Student: How does a nanobody grip a site where acids and lysines crowd around exposed hydrophobic side chains? The target is Protein NATD1.

Target sequence: MSCLLAARTIASRLSTNRRYGTAALAAAAVRNDPKREKFVIALGESDEAYLKYSENRTSNTISLEHTFVPDAGKGKGLGKQLAEAAFQYAIEKQLKVKLECDFTVKYFKDNESKYKAYVTE

Starting nanobody: EVQLVESGGGLVQPGGSLTLSCAASGFTFSYYEMAWYRQAPGKKRELVAGISFKGSTDYMDSVKGRFTISRDNAKNSVYLQMNSLRAEDTAVYYCATRDLEDYDDDIVWGQGTLVTVSS

Backbone model:
Amino acid sequence: MSCLLAARTIASRLSTNRRYGTAALAAAAVRNDPKREKFVIALGESDEAYLKYSENRTSNTISLEHTFVPDAGKGKGLGKQLAEAAFQYAIEKQLKVKLECDFTVKYFKDNESKYKAYVTE
Amino acid sequence: EVQLVESGGGLVQPGGSLTLSCAASGFTFSYYEMAWYRQAPGKKRELVAGISFKGSTDYMDSVKGRFTISRDNAKNSVYLQMNSLRAEDTAVYYCATRDLEDYDDDIVWGQGTLVTVSS
Repeated sequence: MSCLLAARTIASRLSTNRRYGTAALAAAAVRNDPKREKFVIALGESDEAYLKYSENRTSNTISLEHTFVPDAGKGKGLGKQLAEAAFQYAIEKQLKVKLECDFTVKYFKDNESKYKAYVTE
Repeated sequence: EVQLVESGGGLVQPGGSLTLSCAASGFTFSYYEMAWYRQAPGKKRELVAGISFKGSTDYMDSVKGRFTISRDNAKNSVYLQMNSLRAEDTAVYYCATRDLEDYDDDIVWGQGTLVTVSS
């Protein structure tokens, strides 16, 4: 699926049970939300930047599928922080990474010597 | 600096065909998703077709089966083959990609090329 299509079809209307405001003073930390299969950075009461993934236990792979940074988060390098967290998670869990989003492809290419051994087709 | 230059627009009769081209520079083309957008007078710019870095394609419903997006990574180019053109396809067509230089989620546009479908 095209990341450009996904990025253009969403108005931020999400209501979450976990009021991100309680972590406002510690904001910008990347958190793994495995129930939603997202790495997230909270940006206020209902706003978040995220990287959507799929983990396959049978093949020991993680597919990095879609990155979204809302207007409130732009200019702050949040997409880089999300990608870094995803790769660190994959290394820790001994997962091979599949790149399905151009955001994570760029991150990988900018850091190729560090992550080359962990990426698969 | 990311630069996108469209060409190939013109006047064509209904049922005719055109091929649009977009020459890209200033980035490593082969790992970027590319897209075509269009904007008719008085209307919002809309996504027409996209193509991923792996070559997977997606289209808006009204152009499926008539338009084909393709890329040539050796030439840093993306194309839109437009067949069975209709008056409603009249618009300025823009090549687009994500600006990933600073890891932002912004879109870079070309200057556009005009397609007019008229008898």

Tutor: It has to cover nonpolar surface while accommodating the nearby charges. All structures and binding effects here are predictions and may be mistaken. Numbering is sequential along each chain, with no antibody scheme.

Student: The first trial makes F53W and L100H in the binder. What happens?

Tutor: F53 in CDR2 rests against target E100 and V105, and L100 in CDR3 against target D102, F103 and K106. The pair is expected to hurt, so the starting design stays. No reliable complex emerges. Tryptophan may be too bulky, or histidine too polar.

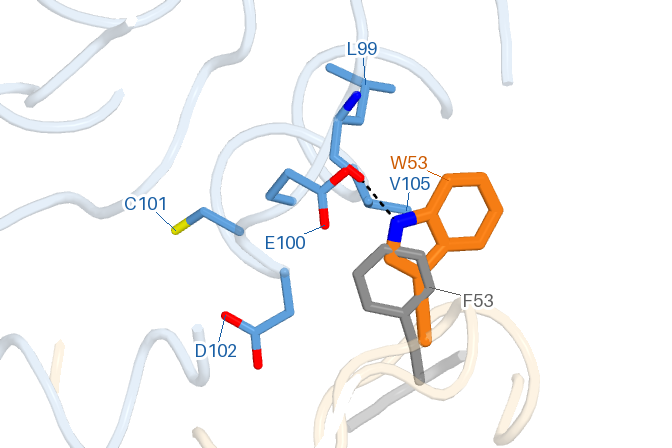
F53W near target E100 and V105, with the old side chain gray, the new one orange and target residues blue. Here and below, any dashes link polar atoms that lie close in one sampled model; some don't hold up in repeat predictions, and the text doesn't count them.

Student: What about E33L with D105G?

Tutor: E33 in CDR1 hydrogen-bonds to target S2 and the backbone of C3 and L4, but lies near the target's acidic D102. The binder's D105 backbone bonds to target K74. This scores far above the start and becomes the running best. L33 packs against target C3 and L4, while G105 grazes target F103. Relief of charge repulsion plausibly outweighs the lost bonds, though either mutation could contribute.

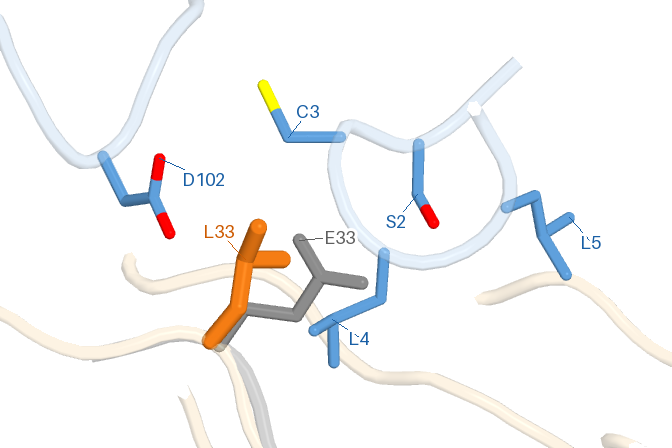
E33L beside target S2, C3, L4 and D102.

Student: And L33S with R98H?

Tutor: L33 touches target C3 and L4, while R98 in CDR3 forms a salt bridge with target D102 and meets F103. Little change is expected, and neither is kept. S33 hydrogen-bonds to target S2 and D102, and H98 takes over target C3 and L4. The positions roughly trade jobs, which may even things out.

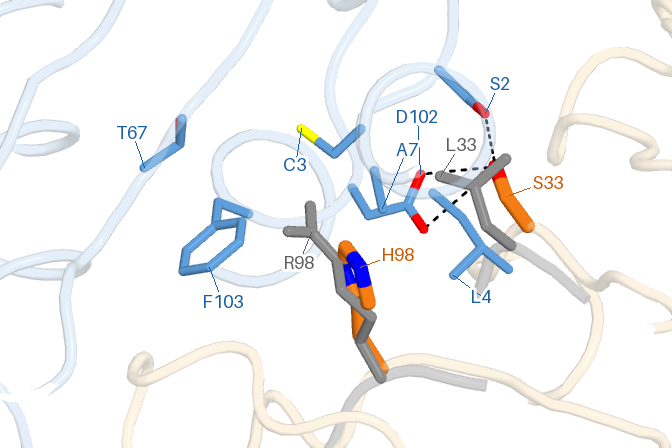
L33S and R98H among target S2, C3, L4 and D102.

Student: How do D58F and D106E fare?

Tutor: D58 in CDR2 only brushes target M1, and D106 in CDR3 pairs with target K74. The variant scores below the running best. E106 keeps the salt bridge, F58 reaches target L5 and K54 gains packing against target E100, but L33 loses target C3. These contacts don't clearly explain the drop.

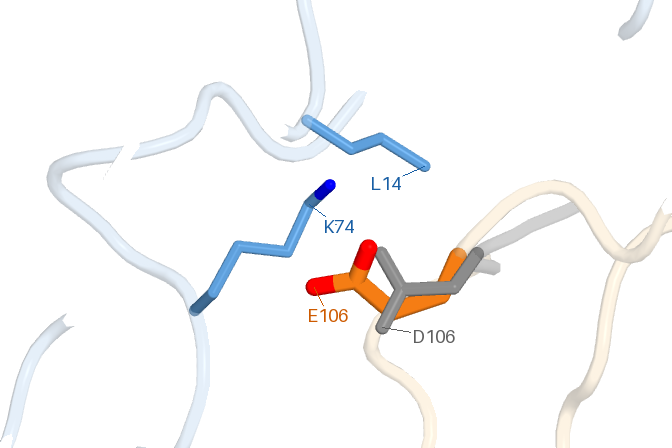
D106E with target L14 and K74.

Student: Suppose the mutations are Y31S and Y103I?

Tutor: Y31 in CDR1 lies against target V105 and K109. Y103 in CDR3 spans target G79, K80, F103, K106 and Y107, and hydrogen-bonds to D110. Replacing both is expected to hurt badly, leaving no dependable pose. Smaller side chains probably cannot cover what these rings do.

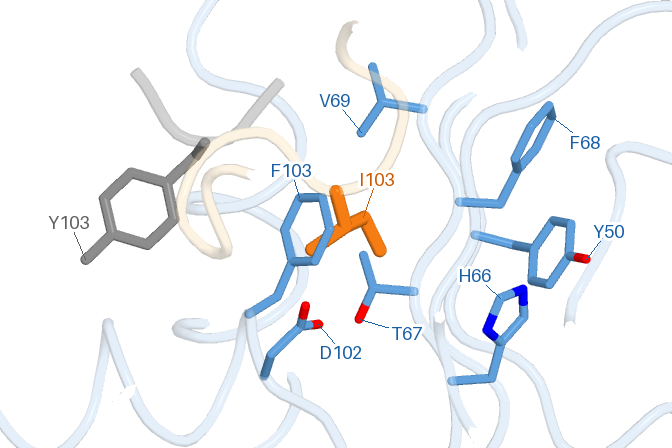
Y103I overlaid on the earlier pose, with target F68, D102 and F103.

Student: What do F53V and D106N do?

Tutor: F53 contacts target L99, E100 and V105, and D106 has its salt bridge to target K74. The pair is expected to help, and both carry forward. V53 sits against target E100 and D102, and N106 hydrogen-bonds to target K74. Binder K54 loses its bond to the target L99 backbone and trades its salt bridge with target E100 for packing. A smaller residue at 53 may fit better, and neither salt bridge seems essential.

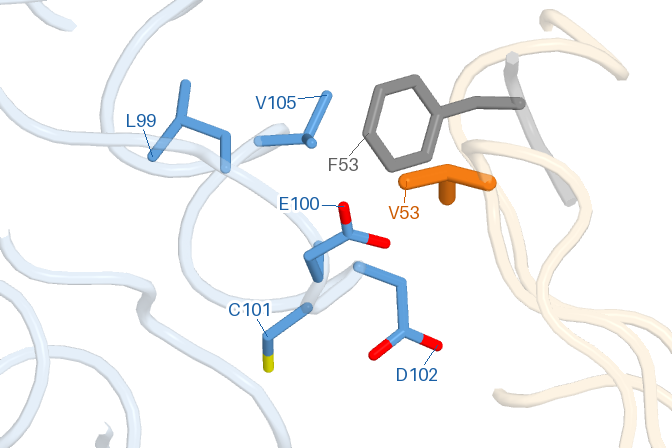
F53V near target L99, E100, D102 and V105.

Student: Then S56H with D102G, both in the binder?

Tutor: S56 in CDR2 has no stable partner, and the binder's D102 in CDR3 skims target G77. This scores about level with the running best, which stays. H56 hydrogen-bonds to target E100, and G102 still skims target G77. An exposed bond may gain little over bonding to water.

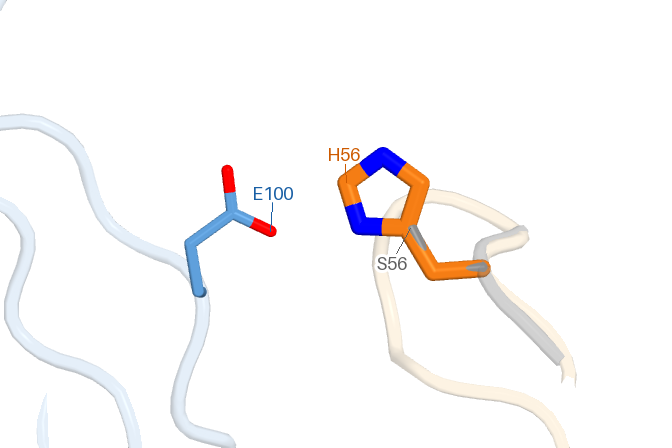
S56H and target E100, with the old binder overlaid on the new pose.

Student: How about L100N with G105W?

Tutor: L100 covers target D102, F103 and K106, while G105 lightly touches target K74 and F103. The result falls far below the running best, with no convincing placement. Asparagine may sacrifice nonpolar packing, and tryptophan may crowd the loop.

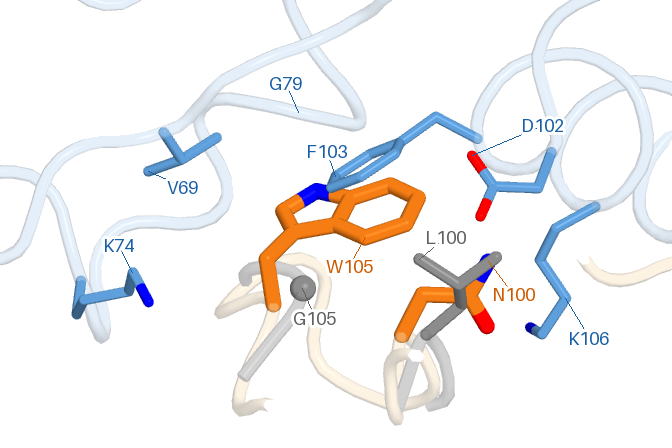
L100N and G105W on the earlier pose, near target K74, F103 and K106.

Student: What if L33E and G105D restore the starting residues?

Tutor: By now L33 only grazes target D102, and G105 target K74 and F103. Even so, the reversal is expected to hurt greatly, and the pose becomes uncertain. This suggests that avoiding an acid at one or both positions matters more than their direct contacts.

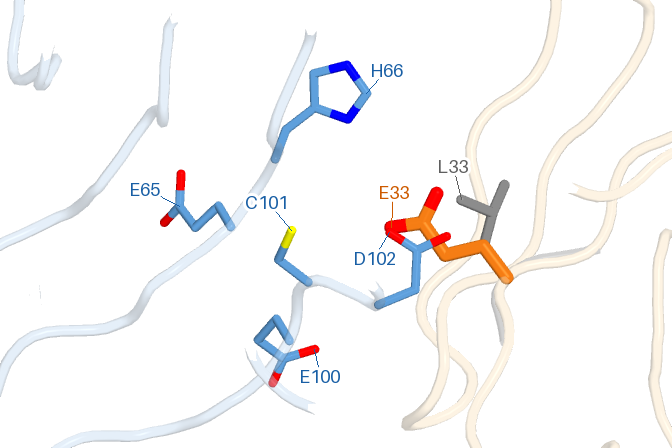
L33E on the earlier pose, near target E65, E100 and D102.

Student: And Y31R with Y32M in CDR1?

Tutor: Y31 leans on target V105 and K109, while Y32 hardly reaches target D102 and K106. This trial scores far below the running best and gives no trustworthy complex. Arginine could lose the ring's packing and repel target K109, although methionine's share is unknown.

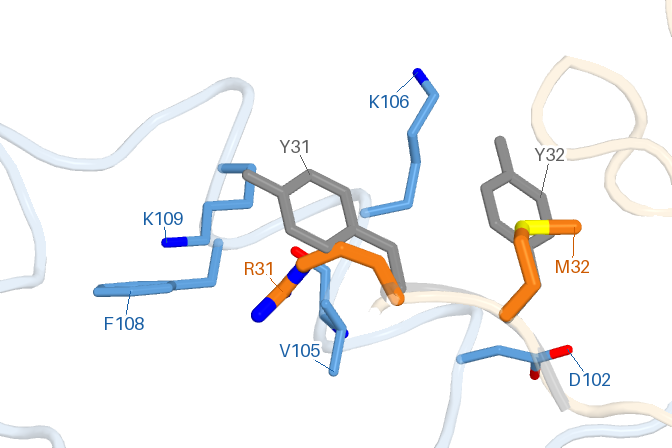
Y31R and Y32M on the earlier pose, beside target V105, K106 and K109.

Student: What does S56H do alongside D104M?

Tutor: S56 has no steady contact, whereas D104 in CDR3 touches target K74 and hydrogen-bonds to the G75 backbone. These mutations are expected to hurt severely, and the binder has no clear placement. Since S56H is tolerated in its other pairing, suspicion falls on methionine, which cannot reproduce aspartate's hydrogen bonding.

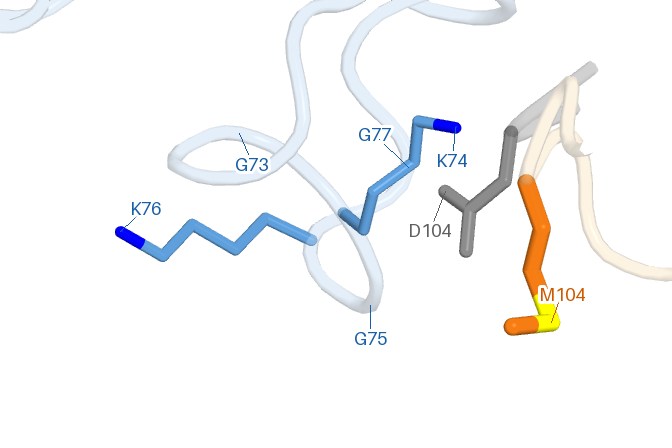
D104M on the earlier pose, beside target K74 and G75.

Student: What comes of Y32T with S52N?

Tutor: Y32 has slight contact with target D102 and K106, and S52 in CDR2 with target E100. The pair scores above the running best and replaces it. T32 brushes target D102, and N52 target S2 and E100. Such faint contacts don't explain the gain.

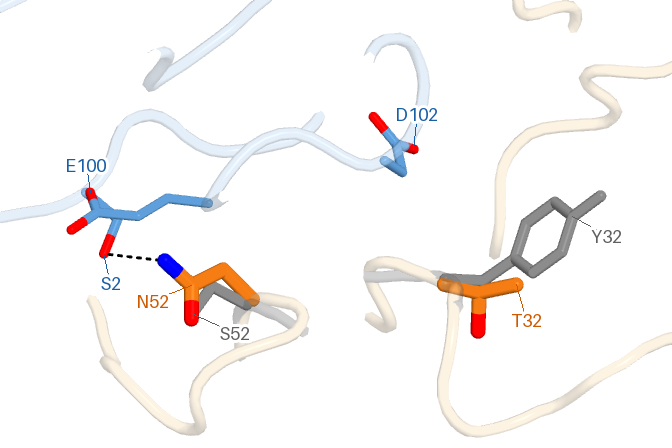
S52N and Y32T near target S2, E100 and D102, with the old binder overlaid on the new pose.

Student: How do Y31H and R98Y compare?

Tutor: Y31 still meets target V105 and K109. R98 now packs against target L5 and F103, bonds to the T67 backbone and forms its salt bridge with target D102. The variant scores far below the running best, without a reliable pose. Losing arginine's interactions may matter, but an earlier pair tolerates histidine at 98, so Y31H may share the blame.

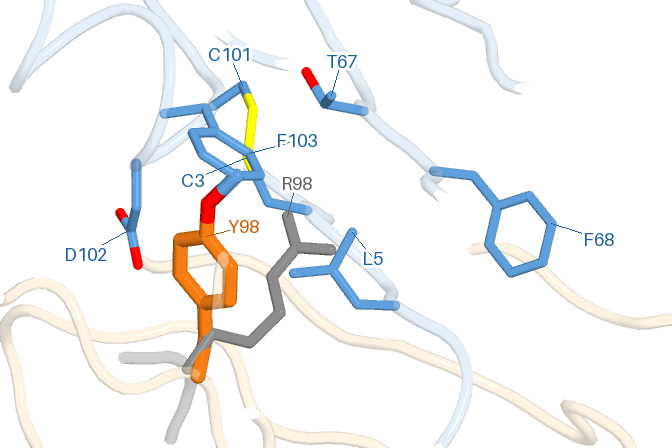
R98Y among target L5, T67, D102 and F103.

Student: And D104W with G105I?

Tutor: D104 holds target K74 and the G75 backbone, and G105 just reaches target F103. This is expected to hurt heavily, and no credible pose results. Two bulky hydrophobic residues probably suit this stretch poorly, removing a hydrogen bond and glycine's flexibility.

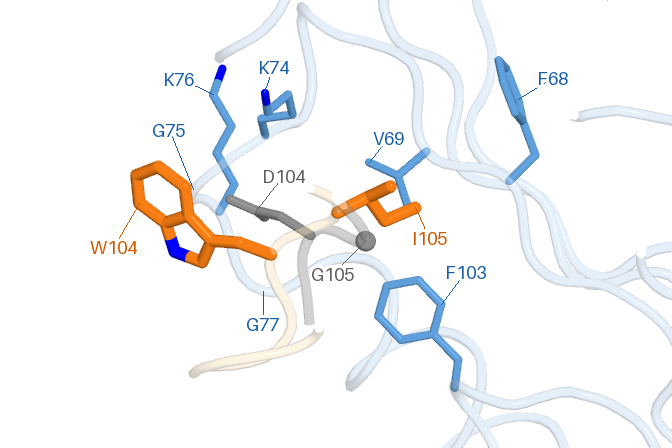
D104W and G105I near target K74, G75 and F103.

Student: What about going back with N52S and V53F?

Tutor: N52 skims target S2 and E100, and V53 contacts target E100, D102 and V105. The reversal scores below the running best. The pose shifts, S52 has no steady partner, and F53 meets target E100 and V105 only. Binder K54 regains its target L99 backbone bond and E100 salt bridge, so overall fit seems to count for more than those bonds.

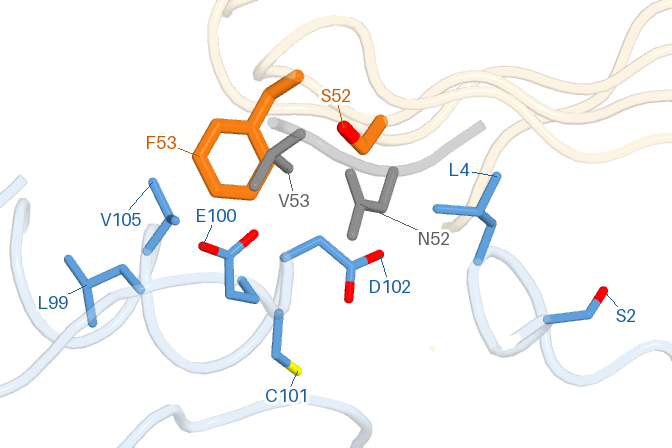
V53F and N52S near target S2, E100, D102 and V105.

Student: What happens with K54F and D58I?

Tutor: K54 rests on target E100, and D58 on target M1. The mutations are expected to hurt a great deal. F54 finds target L99 and V105, but the pose moves, I58 has no stable contact, and V53 loses target E100 and D102. The new ring may draw CDR2 out of position, though neither mutation is tested alone.

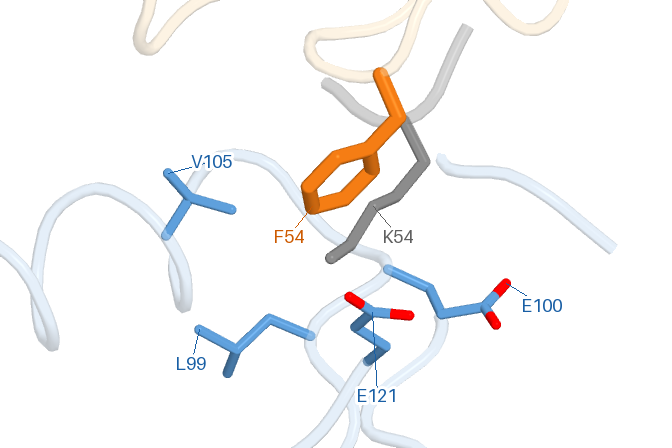
K54F among target L99, E100, V105 and E121.

Student: Which design comes out best overall?

Tutor: The one carrying Y32T, E33L, S52N, F53V, D105G and D106N. It scores far above the start, and its interface is predicted with confidence.

Final sequence: EVQLVESGGGLVQPGGSLTLSCAASGFTFSYTLMAWYRQAPGKKRELVAGINVKGSTDYMDSVKGRFTISRDNAKNSVYLQMNSLRAEDTAVYYCATRDLEDYDGNIVWGQGTLVTVSS

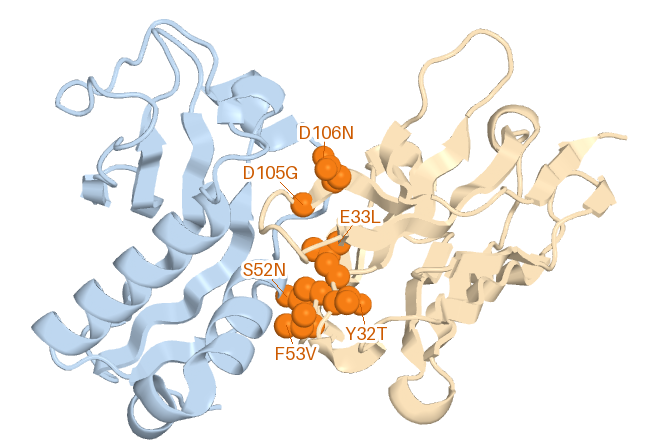
The final complex, with the target pale blue, the binder pale orange and side chains that differ from the start as orange spheres.

Student: So what does this target want from a binder?

Tutor: The predictions favor broad packing on its helical surface: tyrosine at binder 31 against target V105 and K109, and leucine at 100 and tyrosine at 103 around target F103 and K106. Binder R98 complements target D102, with uncharged L33 and compact V53 alongside. Binder L33, A35 and Y37 gather around target L5, and K54 lies against target E100. Near target K74 and G75, the favored binder loop has aspartate at 104, glycine at 105 and asparagine at 106.

They disfavor restoring the acids at binder 33 and 105, adding bulk at 104 and 105, making 100 polar, replacing the tyrosines at 31 and 103, or making both 54 and 58 hydrophobic. Because the mutations come in pairs, each single-position preference remains an inference.